The binder covers a mostly helical surface of a TubC N-terminal docking domain-containing protein from Burkholderiaceae, where hydrophobic side chains lie among charged and polar ones. All structures and outcomes described here are computed, and none is measured.

Target sequence: MTPLEIWIECRRSGITLIVDGDRFTWRGPQDAADRLLPAMRANRVALRECARELNGLPIEDGPFLPWGPYMTPELVKQWQRELYDAVTELARLERWPDEFYDHVVLCIERQPLSTLRPDLTHFTERLAAARASIKAENRNEQH

Starting antibody Fv, numbered sequentially along each chain: VH: QVQLKQSGPGLVQPSQSLSITCTVSGFSLTDNVVHWVRQSPGKGLEWLGVIFEDDKTKYNTPFTSRLSINKDNSKSQVFFKMNSLQSNDTAIYYCARGGPLSFPVMDYWGQGTLVTVSA VL: DILLTQSPVILSVSPGERVSFSCRASQSIGTNLHWYQQRTNGSPRLLIKYATFRESGIPSRFSGSGSGTDFTLSINSVESEDIADYYCQQGYKFPFTFGAGTKLELK

Here is the predicted structure of the unmutated complex.
């Protein structure tokens, strides 16, 4: 489960995620908590940051984020895949050092949800610019 | 709302250690990297190193033997320590944030800490 | 290490004029070139990232161009608040490096 999926399921099950600095706890029905606790523990850091961003927002069926409409776990996974593809192609075209690429890919799964859509837009635009630059170089070399 | 606040000005004697604390707010050290950069009249802006989300570090080669960067995620603090200071280490020292997917870009900077190494 | 050469050292212009700042890298860095402004007694401020992308809150009179080794920062109509030092920075390879800067001053 992604951090957003866990956060949504917690909300739907009556579980409130409580963030106090780096402390992260929960309150709610014990049967729901017992079901979700393995996923919550496995994703503790990312889920805490997800809750930090989303707590206090008026959400009925899921998060409403300032960058766009209602998000679903399926939409988050879709954007993460698109971002991975854009990053991977850009890294190939720009010949990123392996440690840069490895770091950026790892962060796609861990980044704050509020940055996901802006980052996808940014990397899509960078990829388009990189492709245009290579096309211009090939034209000059043919002369 | 993103802020990096550094400990105040420092006077350091030769061969002593420099310690600077960078306290961050508006973002988490579990999702962001922090760079250290200094600025001096002789060398301009000079990148010193970075601490990643997982506590791994990368240092600029001249500093690897005397630089240590650490952090405490729960306190939102990054600790910069440099040993064996000399007069040419007199500079303004900055901490700066790198974003998750754009970590080489330094989008928010601390106010700077002037460090003077007395003769 | 990747050397960034900024030129000229000083730009002297009248308000309302267009100015351009040059940054040249010692090897190809793709679009991994970032521009910073530093006013007197201030910290560096990010203006342009990845050669062409203006940071949020930066006035539209600032623009960046270039790829590979040659990069340009432009201000299409200089204002008095633009008096500062301007630095380029490469984020392509460790160690990250900065140019020596270009000072913008008014005539």
């Amino acid at each position: 489960m992604t951090p957003l999926e866990i956060w949504i399921e917690c909300r739907r099950s009556g579980i409130t995620l409580i963030v106090d600095g780096d402390r992260f706890t929960w309150r709610g029905p014990q049967d729901a908590a017992d079901r979700l606790l393995p996923a919550m523990r496995a994703n503790r850091v990312a889920l805490r940051e997800c809750a930090r961003e989303l707590n206090g927002l008026p959400i009925e069926d899921g998060p409403f984020l300032p960058w766009g409409p209602y998000m679903t776990p399926e939409l988050v996974k879709q954007w993460q895949r698109e971002l991975y593809d854009a990053v991977t192609e850009l890294a190939r075209l720009e010949r990123w050092p392996d440690e840069f690429y490895d770091h950026v890919v790892l962060c796609i799964e861990r980044q704050p949800l509020s940055t996901l859509r802006p980052d996808l837009t940014h990397f899509t635009e960078r990829l388009a610019a990189a492709r245009a630059s290579i096309k211009a170089e090939n034209r000059n070399e043919q002369h | 709302q993103v802020q990096l606040k550094q400990s105040g000005p420092g006077l350091v004697q030769p061969s002593q250690s420099l310690s600077i604390t960078c306290t961050v707010s508006g973002f988490s050290l579990t999702d962001n990297v922090v760079h250290w950069v200094r600025q001096s009249p002789g060398k301009g802006l000079e990148w010193l190193g970075v601490i990643f989300e997982d506590d791994k570090t990368k240092y600029n080669t001249p500093f690897t033997s005397r630089l240590s960067i650490n952090k405490d995620n729960s306190k939102s603090q990054v600790f910069f320590k440099m040993n064996s200071l000399q007069s040419n280490d007199t500079a303004i020292y900055y901490c700066a944030r790198g974003g998750p997917l754009s970590f080489p870009v330094m989008d928010y900077w601390g106010q700077g800490t002037l460090v003077t190494v007395s003769a | 290490d990747i050397l960034l050469t900024q030129s000229p050292v000083i730009l002297s212009v009248s308000p309302g004029e267009r100015v351009s700042f040059s940054c040249r890298a010692s090897q190809s860095i793709g679009t991994n070139l970032h521009w910073y402004q530093q006013r007197t007694n201030g910290s560096p401020r990010l203006l342009i990232k990845y050669a062409t992308f203006r940071e949020s809150g930066i006035p539209s009179r600032f623009s960046g161009s270039g790829s590979g080794t040659d990069f340009t920062l432009s201000i299409n109509s200089v204002e008095s608040e633009d008096i500062a030092d301007y630095y380029c920075q490469q984020g392509y390879k460790f160690p990250f490096t900065f140019g020596a800067g270009t000072k913008l001053e008014l005539k």

In the starting model, CDR-H3 lies against the target helix running from Phe100 to Ile108 and reaches Asp119 and Phe123. The light chain meets the target around Glu94 and along His122, Glu125 and Arg126.

## Trial 1

Heavy-chain D31N/S102D changes Asp31 in CDR-H1, which rests on target Pro112, and Ser102 in CDR-H3, which grazes Phe123. The variant's predicted binding outperforms that of the starting design, making it the current lead. Asn31 keeps the proline contact, while Asp102 forms a hydrogen bond to His122 and a salt bridge with Arg126. These polar links plausibly explain the gain, although neither substitution is tested alone.

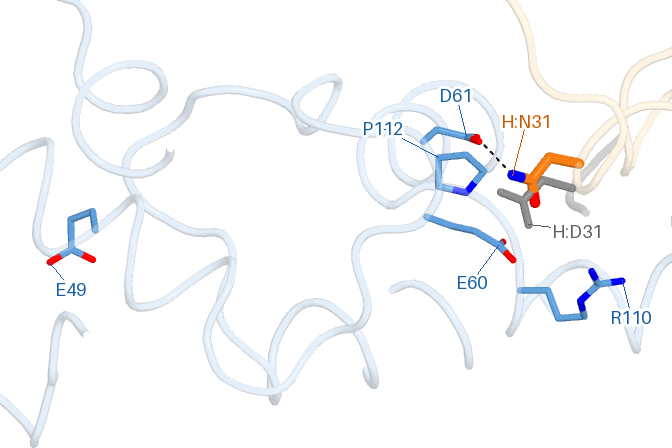
Heavy-chain D31N near target Arg110 and Pro112, with the old side chain gray, the new one orange and target residues blue. Here and below, any dashes link polar atoms that lie close in one sampled model; the text goes by what most predictions agree on, which may be fewer bonds.

## Trial 2

Light-chain G30Y replaces a CDR-L1 glycine that has no steady target contact. The variant is predicted to engage the target more strongly than the current lead, and the substitution is carried forward. Tyr30 lies against target Glu94, so the ring probably adds contact surface where glycine offers none.

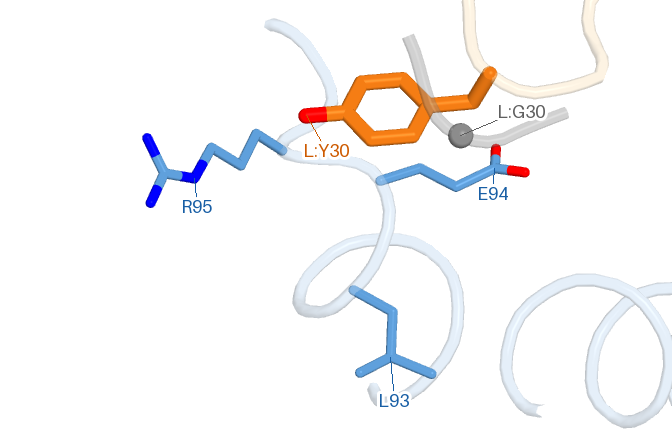
Light-chain G30Y with target Leu93, Glu94 and Arg95.

## Trial 3

Heavy-chain F103W is paired with light-chain Y92G. Phe103 contacts target Phe100, His103 and Val104; Tyr92, in CDR-L3, hydrogen-bonds to the backbone of Glu94 and Arg95 and leans on Arg95 and Pro97. With these substitutions, the predicted hold on the target loosens. Trp103 loses Val104, and Gly92 gives up the hydrogen bonds. A poorly fitting indole, the missing tyrosine or both could be responsible.

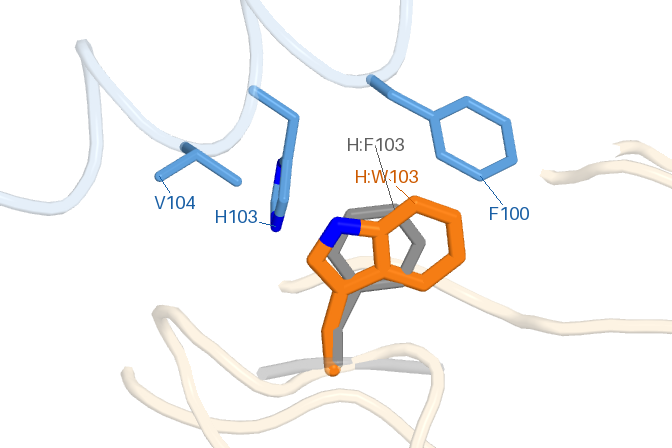
Heavy-chain F103W with target Phe100, His103 and Val104.

## Trial 4

Heavy-chain N31G/L101F accompanies light-chain N32T. Asn31 touches target Pro112, and Asn32 hydrogen-bonds to Glu94. Leu101 sits in a largely hydrophobic pocket lined by Leu83, Val104, Cys107, Ile108, Gln111, Asp119 and Phe123. This sequence is predicted to bind far more loosely than the current lead. Phe101 reaches the same pocket residues, but Gly31 loses its contact, Thr32 lacks the hydrogen bond, and heavy-chain Phe103 leaves Val104. The ring may displace the loop, though its effect cannot be separated from the other losses.

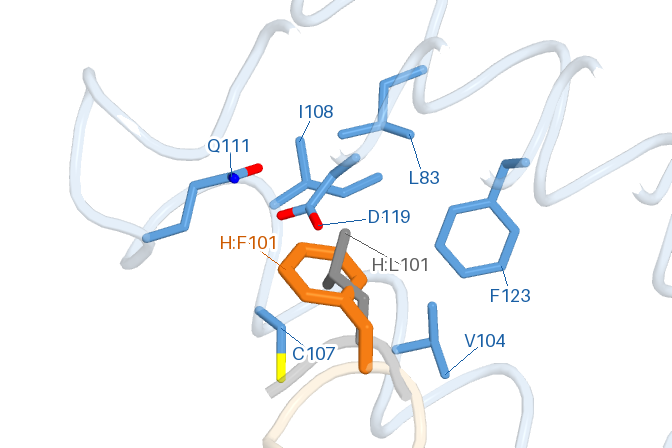
Heavy-chain L101F amid target Leu83, Val104, Ile108 and Phe123.

## Trial 5

Heavy-chain G98A alters a CDR-H3 residue without steady target contact, while light-chain Y92N removes the tyrosine bonded to the backbone of Glu94 and Arg95. Predicted engagement remains about steady, and the current lead stands. Ala98 also stays off the target, and Asn92 only brushes Pro97 and Phe100. The tyrosine's bonds thus appear dispensable, which casts some suspicion on Trp103 in trial 3.

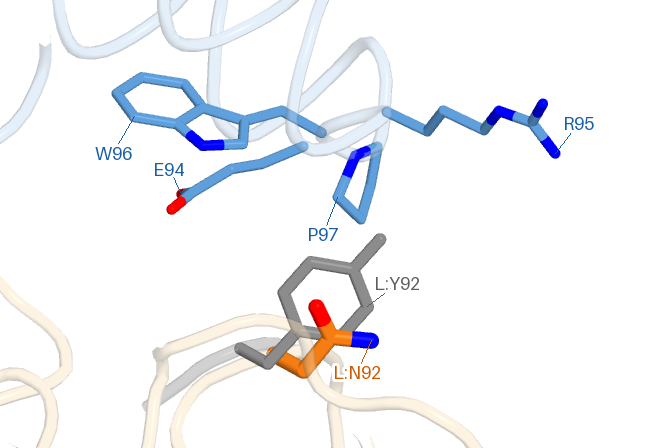
Light-chain Y92N beside target Glu94, Arg95 and Pro97.

## Trial 6

Heavy-chain K58R replaces a CDR-H2 lysine in marginal contact with target Glu99. The variant's predicted binding parallels that of the current lead, which is retained. Arg58 forms a salt bridge with Glu99, but an ion pair at the edge of an interface may barely repay the cost of shedding water.

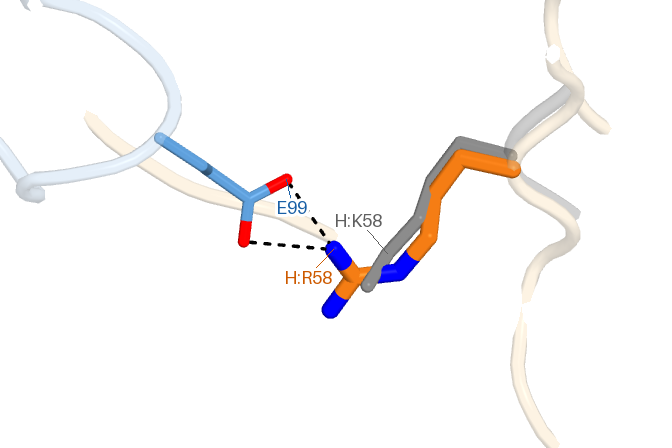
Light on target Glu99 and heavy-chain K58R in close-up.

## Trial 7

Light-chain Y92R exchanges the tyrosine that contacts target Glu94, Arg95 and Pro97. The variant is expected to engage the target about as strongly as the current lead and is not adopted. Arg92 preserves the hydrogen bonds to the target backbone but not the ring's packing, and light-chain Asn32 loses its bond to Glu94. An aromatic residue seems unnecessary here.

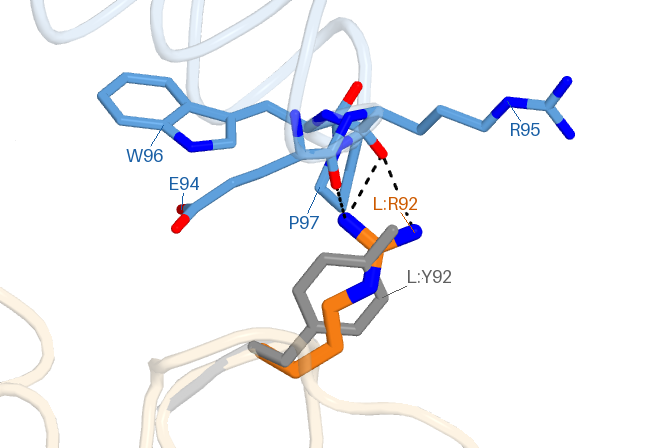
Light-chain Y92R near target Glu94 and Arg95, with the old binder laid onto the new pose.

## Trial 8

Light-chain F94H changes a CDR-L3 ring that rests against target Glu99 and Phe100. With F94H, the modelled hold is essentially unchanged, and the current lead stays. His94 drops Glu99 but keeps Phe100, suggesting that a smaller, more polar ring can serve.

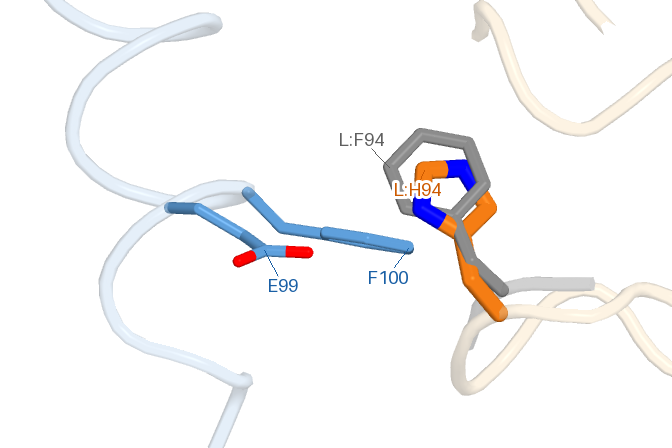
Light-chain F94H with target Glu99 and Phe100.

## Trial 9

Light-chain Y30T/F53I/G91F alters Tyr30, which contacts target Glu94; Phe53 in CDR-L2, which covers Glu125 and Arg126; and Gly91, which grazes Phe100. The sequence containing them is predicted to bind much more loosely than the current lead. No reliable binding arrangement emerges, so new contacts cannot be assigned. Removing rings that touch the target and adding bulk at a glycine are both possible causes.

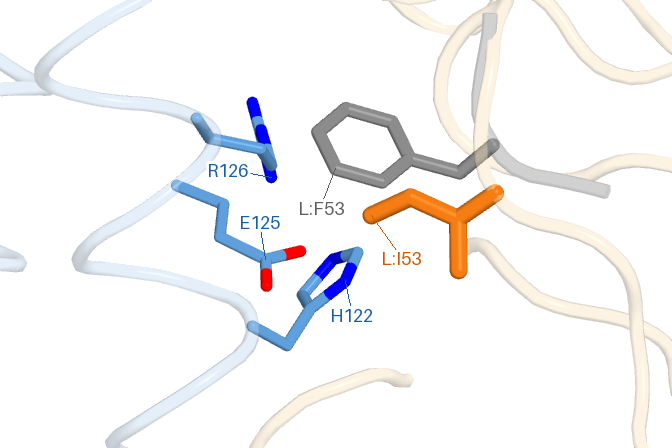
Light-chain F53I with target His122, Glu125 and Arg126.

## Trial 10

Light-chain F53D/Y92K puts charges in place of the ring over target Glu125 and Arg126 and the tyrosine at Glu94 and Arg95. Predicted engagement fades sharply relative to the current lead. Asp53 barely reaches His122, Lys92 makes only glancing contacts, and heavy-chain Asp102 loses its bond to His122. Since position 92 tolerates asparagine and arginine, F53D is the likelier cause: it removes a broad packing face and brings negative charge toward Glu125.

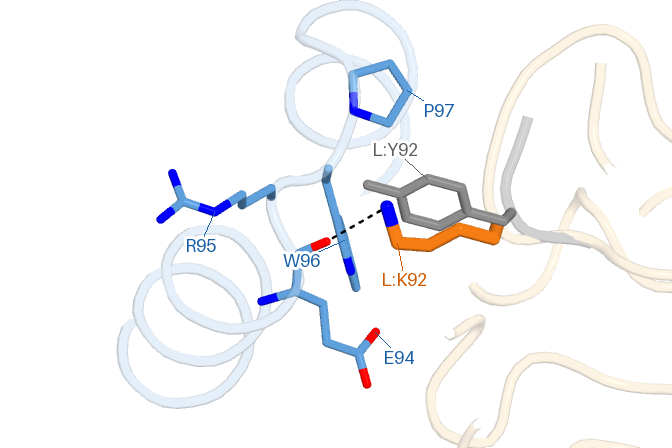
Light-chain Y92K beside target Glu94, Arg95 and Pro97.

## Trial 11

Heavy-chain L101D/P104I is combined with light-chain Y50D. Leu101 fills the hydrophobic pocket, Pro104 touches target Phe100, and Tyr50 in CDR-L2 lies on His122 and Arg126. The variant's predicted binding falls far short of the current lead's. The model settles on no trustworthy pose. Burying a carboxylate near target Asp119 should be costly, but losing the proline or tyrosine may contribute too.

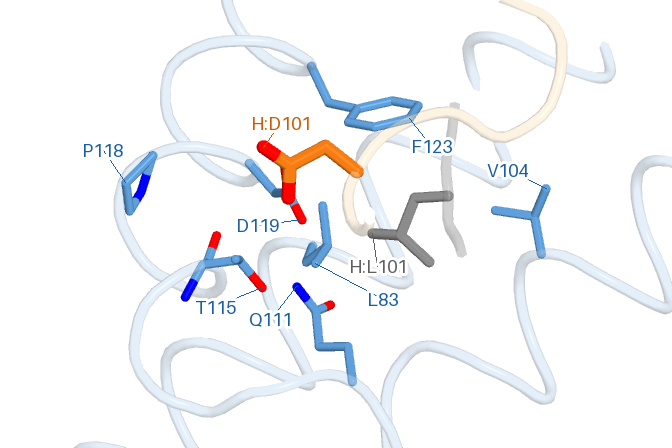
Heavy-chain L101D near target Val104, Asp119 and Phe123, with the variant laid onto the earlier design's pose.

## Trial 12

Heavy-chain G99R/D102I joins light-chain Y92R. Gly99 has no steady target contact, Asp102 interacts with His122, Phe123 and Arg126, and Tyr92 bonds to the backbone of Glu94 and Arg95. The variant is predicted to engage the target more strongly than the current lead, and all three substitutions are carried forward.

Arg99 lies along target Thr115 and forms a salt bridge with Asp119. Ile102 keeps Phe123 while surrendering the aspartate's polar links. Arg92 maintains the backbone bonds, although light-chain Thr31 and Asn32 lose their hydrogen bonds to Glu94. Because Y92R alone makes little difference, the gain probably comes from the heavy-chain pair, whose separate contributions are unknown.

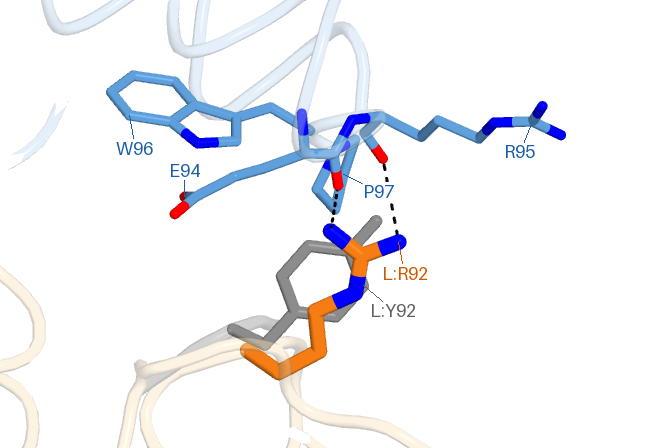
Light-chain Y92R with target Glu94, Arg95, Trp96 and Pro97.

## Trial 13

Heavy-chain I102P is tested with light-chain Y50F/F53W. Ile102 contacts target Phe123, Tyr50 meets His122 and Arg126, and Phe53 spans His122, Glu125 and Arg126. The predicted hold loosens greatly compared with the current lead. Phe50 keeps its partners, Trp53 trades Arg126 for Thr121, and Pro102 merely skims His122. Heavy-chain Leu101 also loses Leu83 and Asp119, so the neighboring proline may distort CDR-H3, though the ring changes could share the cost.

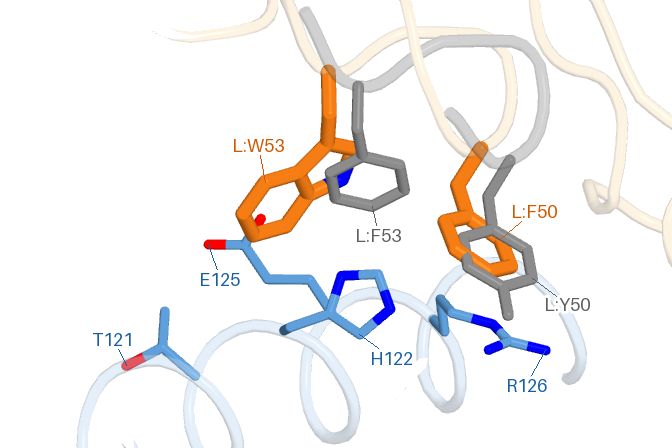
Light-chain Y50F/F53W with target Thr121, His122, Glu125 and Arg126.

## Trial 14

Heavy-chain K58F/L101W/F103P changes the lysine near target Glu99, the pocket leucine and the phenylalanine on Phe100, His103 and Val104. This sequence is expected to bind far more loosely than the current lead. Its placement on the target is too uncertain to give contacts. Enlarging one central hydrophobic residue while replacing another with proline plausibly spoils the fit of CDR-H3.

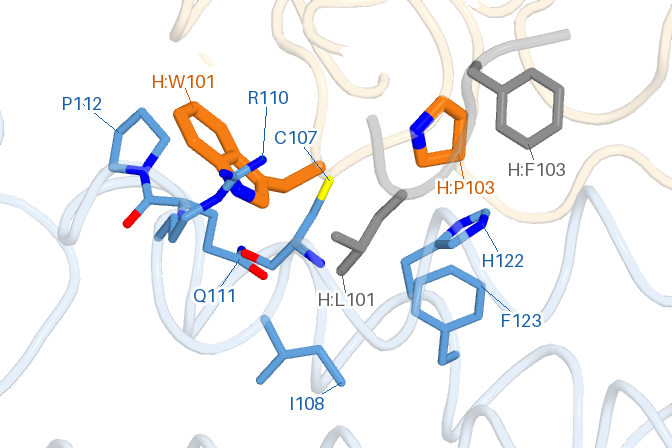
Heavy-chain L101W/F103P near target Cys107, Ile108, Gln111 and Phe123.

## Trial 15

Heavy-chain L101M replaces the leucine enclosed by target Leu83, Val104, Ile108 and their neighbors. Modelled engagement remains about steady, and the current lead keeps its leucine. Met101 reproduces the pocket contacts, as might be expected of a flexible, nonpolar side chain of similar volume.

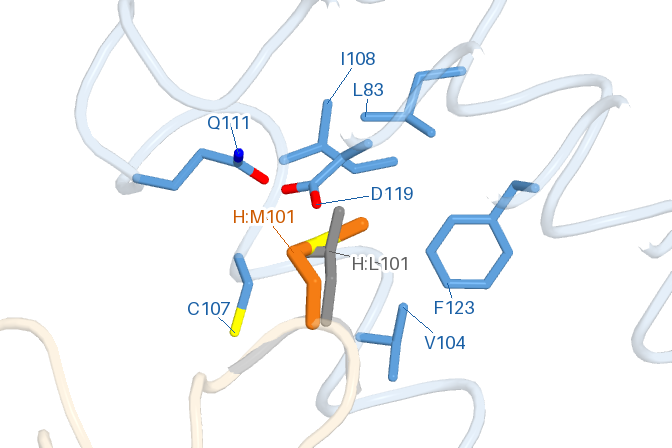
Heavy-chain L101M amid target Leu83, Val104, Ile108 and Phe123.

## Trial 16

Heavy-chain L101W changes the pocket leucine, and light-chain R92W replaces the arginine bonded to the target backbone at Glu94 and Arg95. The variant's predicted binding underperforms the current lead's by a wide margin. Trp101 loses Leu83, Val104 and Ile108 and instead reaches Pro112 and Thr115. Heavy-chain Arg99, Ile102 and Phe103 also shed contacts, whereas Trp92 still bonds to Glu94. The indole at 101 appears too large for the pocket, although it is not tested alone.

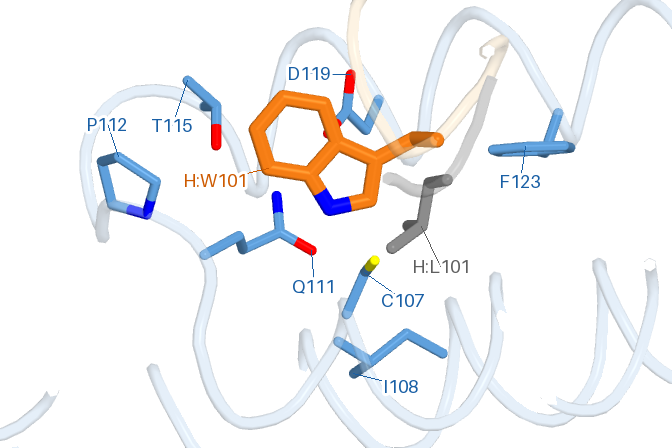
Heavy-chain L101W with target Gln111, Pro112, Thr115 and Phe123.

## Trial 17

Heavy-chain K58Q neutralizes the lysine that just reaches target Glu99. The variant is predicted to engage the target about as strongly as the current lead, which is kept. Gln58 makes no steady contact. Together with K58R, this suggests that charge here matters little.

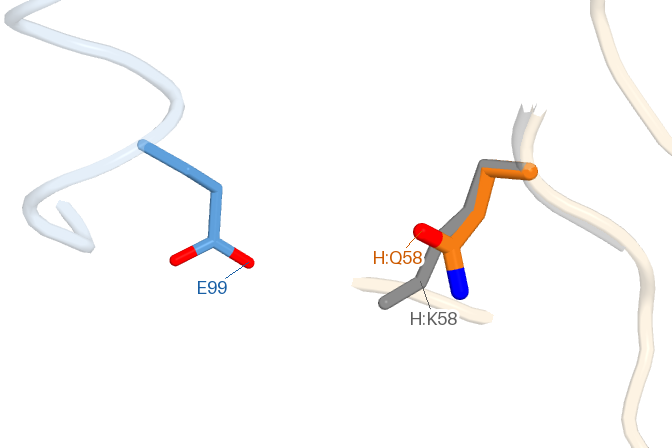
Heavy-chain K58Q near target Glu99.

## The resulting design

The best design is the trial 12 variant, which differs from the start by heavy-chain D31N/G99R/S102I and light-chain G30Y/Y92R. Its predicted binding is far better than the starting design's, and its interface is modelled with confidence.

Final sequence: VH: QVQLKQSGPGLVQPSQSLSITCTVSGFSLTNNVVHWVRQSPGKGLEWLGVIFEDDKTKYNTPFTSRLSINKDNSKSQVFFKMNSLQSNDTAIYYCARGRPLIFPVMDYWGQGTLVTVSA VL: DILLTQSPVILSVSPGERVSFSCRASQSIYTNLHWYQQRTNGSPRLLIKYATFRESGIPSRFSGSGSGTDFTLSINSVESEDIADYYCQQGRKFPFTFGAGTKLELK

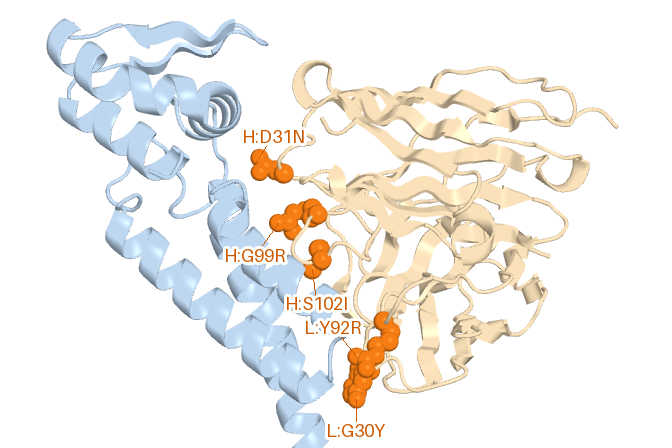
The whole final complex, with the target pale blue, the binder pale orange and side chains that differ from the start as orange spheres.

## What the predictions favor

The predictions favor a hydrophobic CDR-H3 core: leucine or methionine at heavy-chain 101 in the pocket around target Leu83, Val104, Ile108 and Phe123, and phenylalanine at 103 against Phe100, His103 and Val104. Alongside these, the best design pairs heavy-chain Arg99 with target Asp119 and places Ile102 on Phe123.

On the light chain, they favor tyrosine at 30 against target Glu94, and retaining Tyr50 and Phe53 over His122, Glu125 and Arg126. Heavy-chain 58 and light-chain 92 and 94 tolerate some variation without predicted gain.

The changes to avoid are aromatic or acidic residues at heavy-chain 101, proline at 102 or 103, tryptophan at 103, and loss of the CDR-L2 rings. Each appears only in combination with other substitutions, so these cautions are inferences.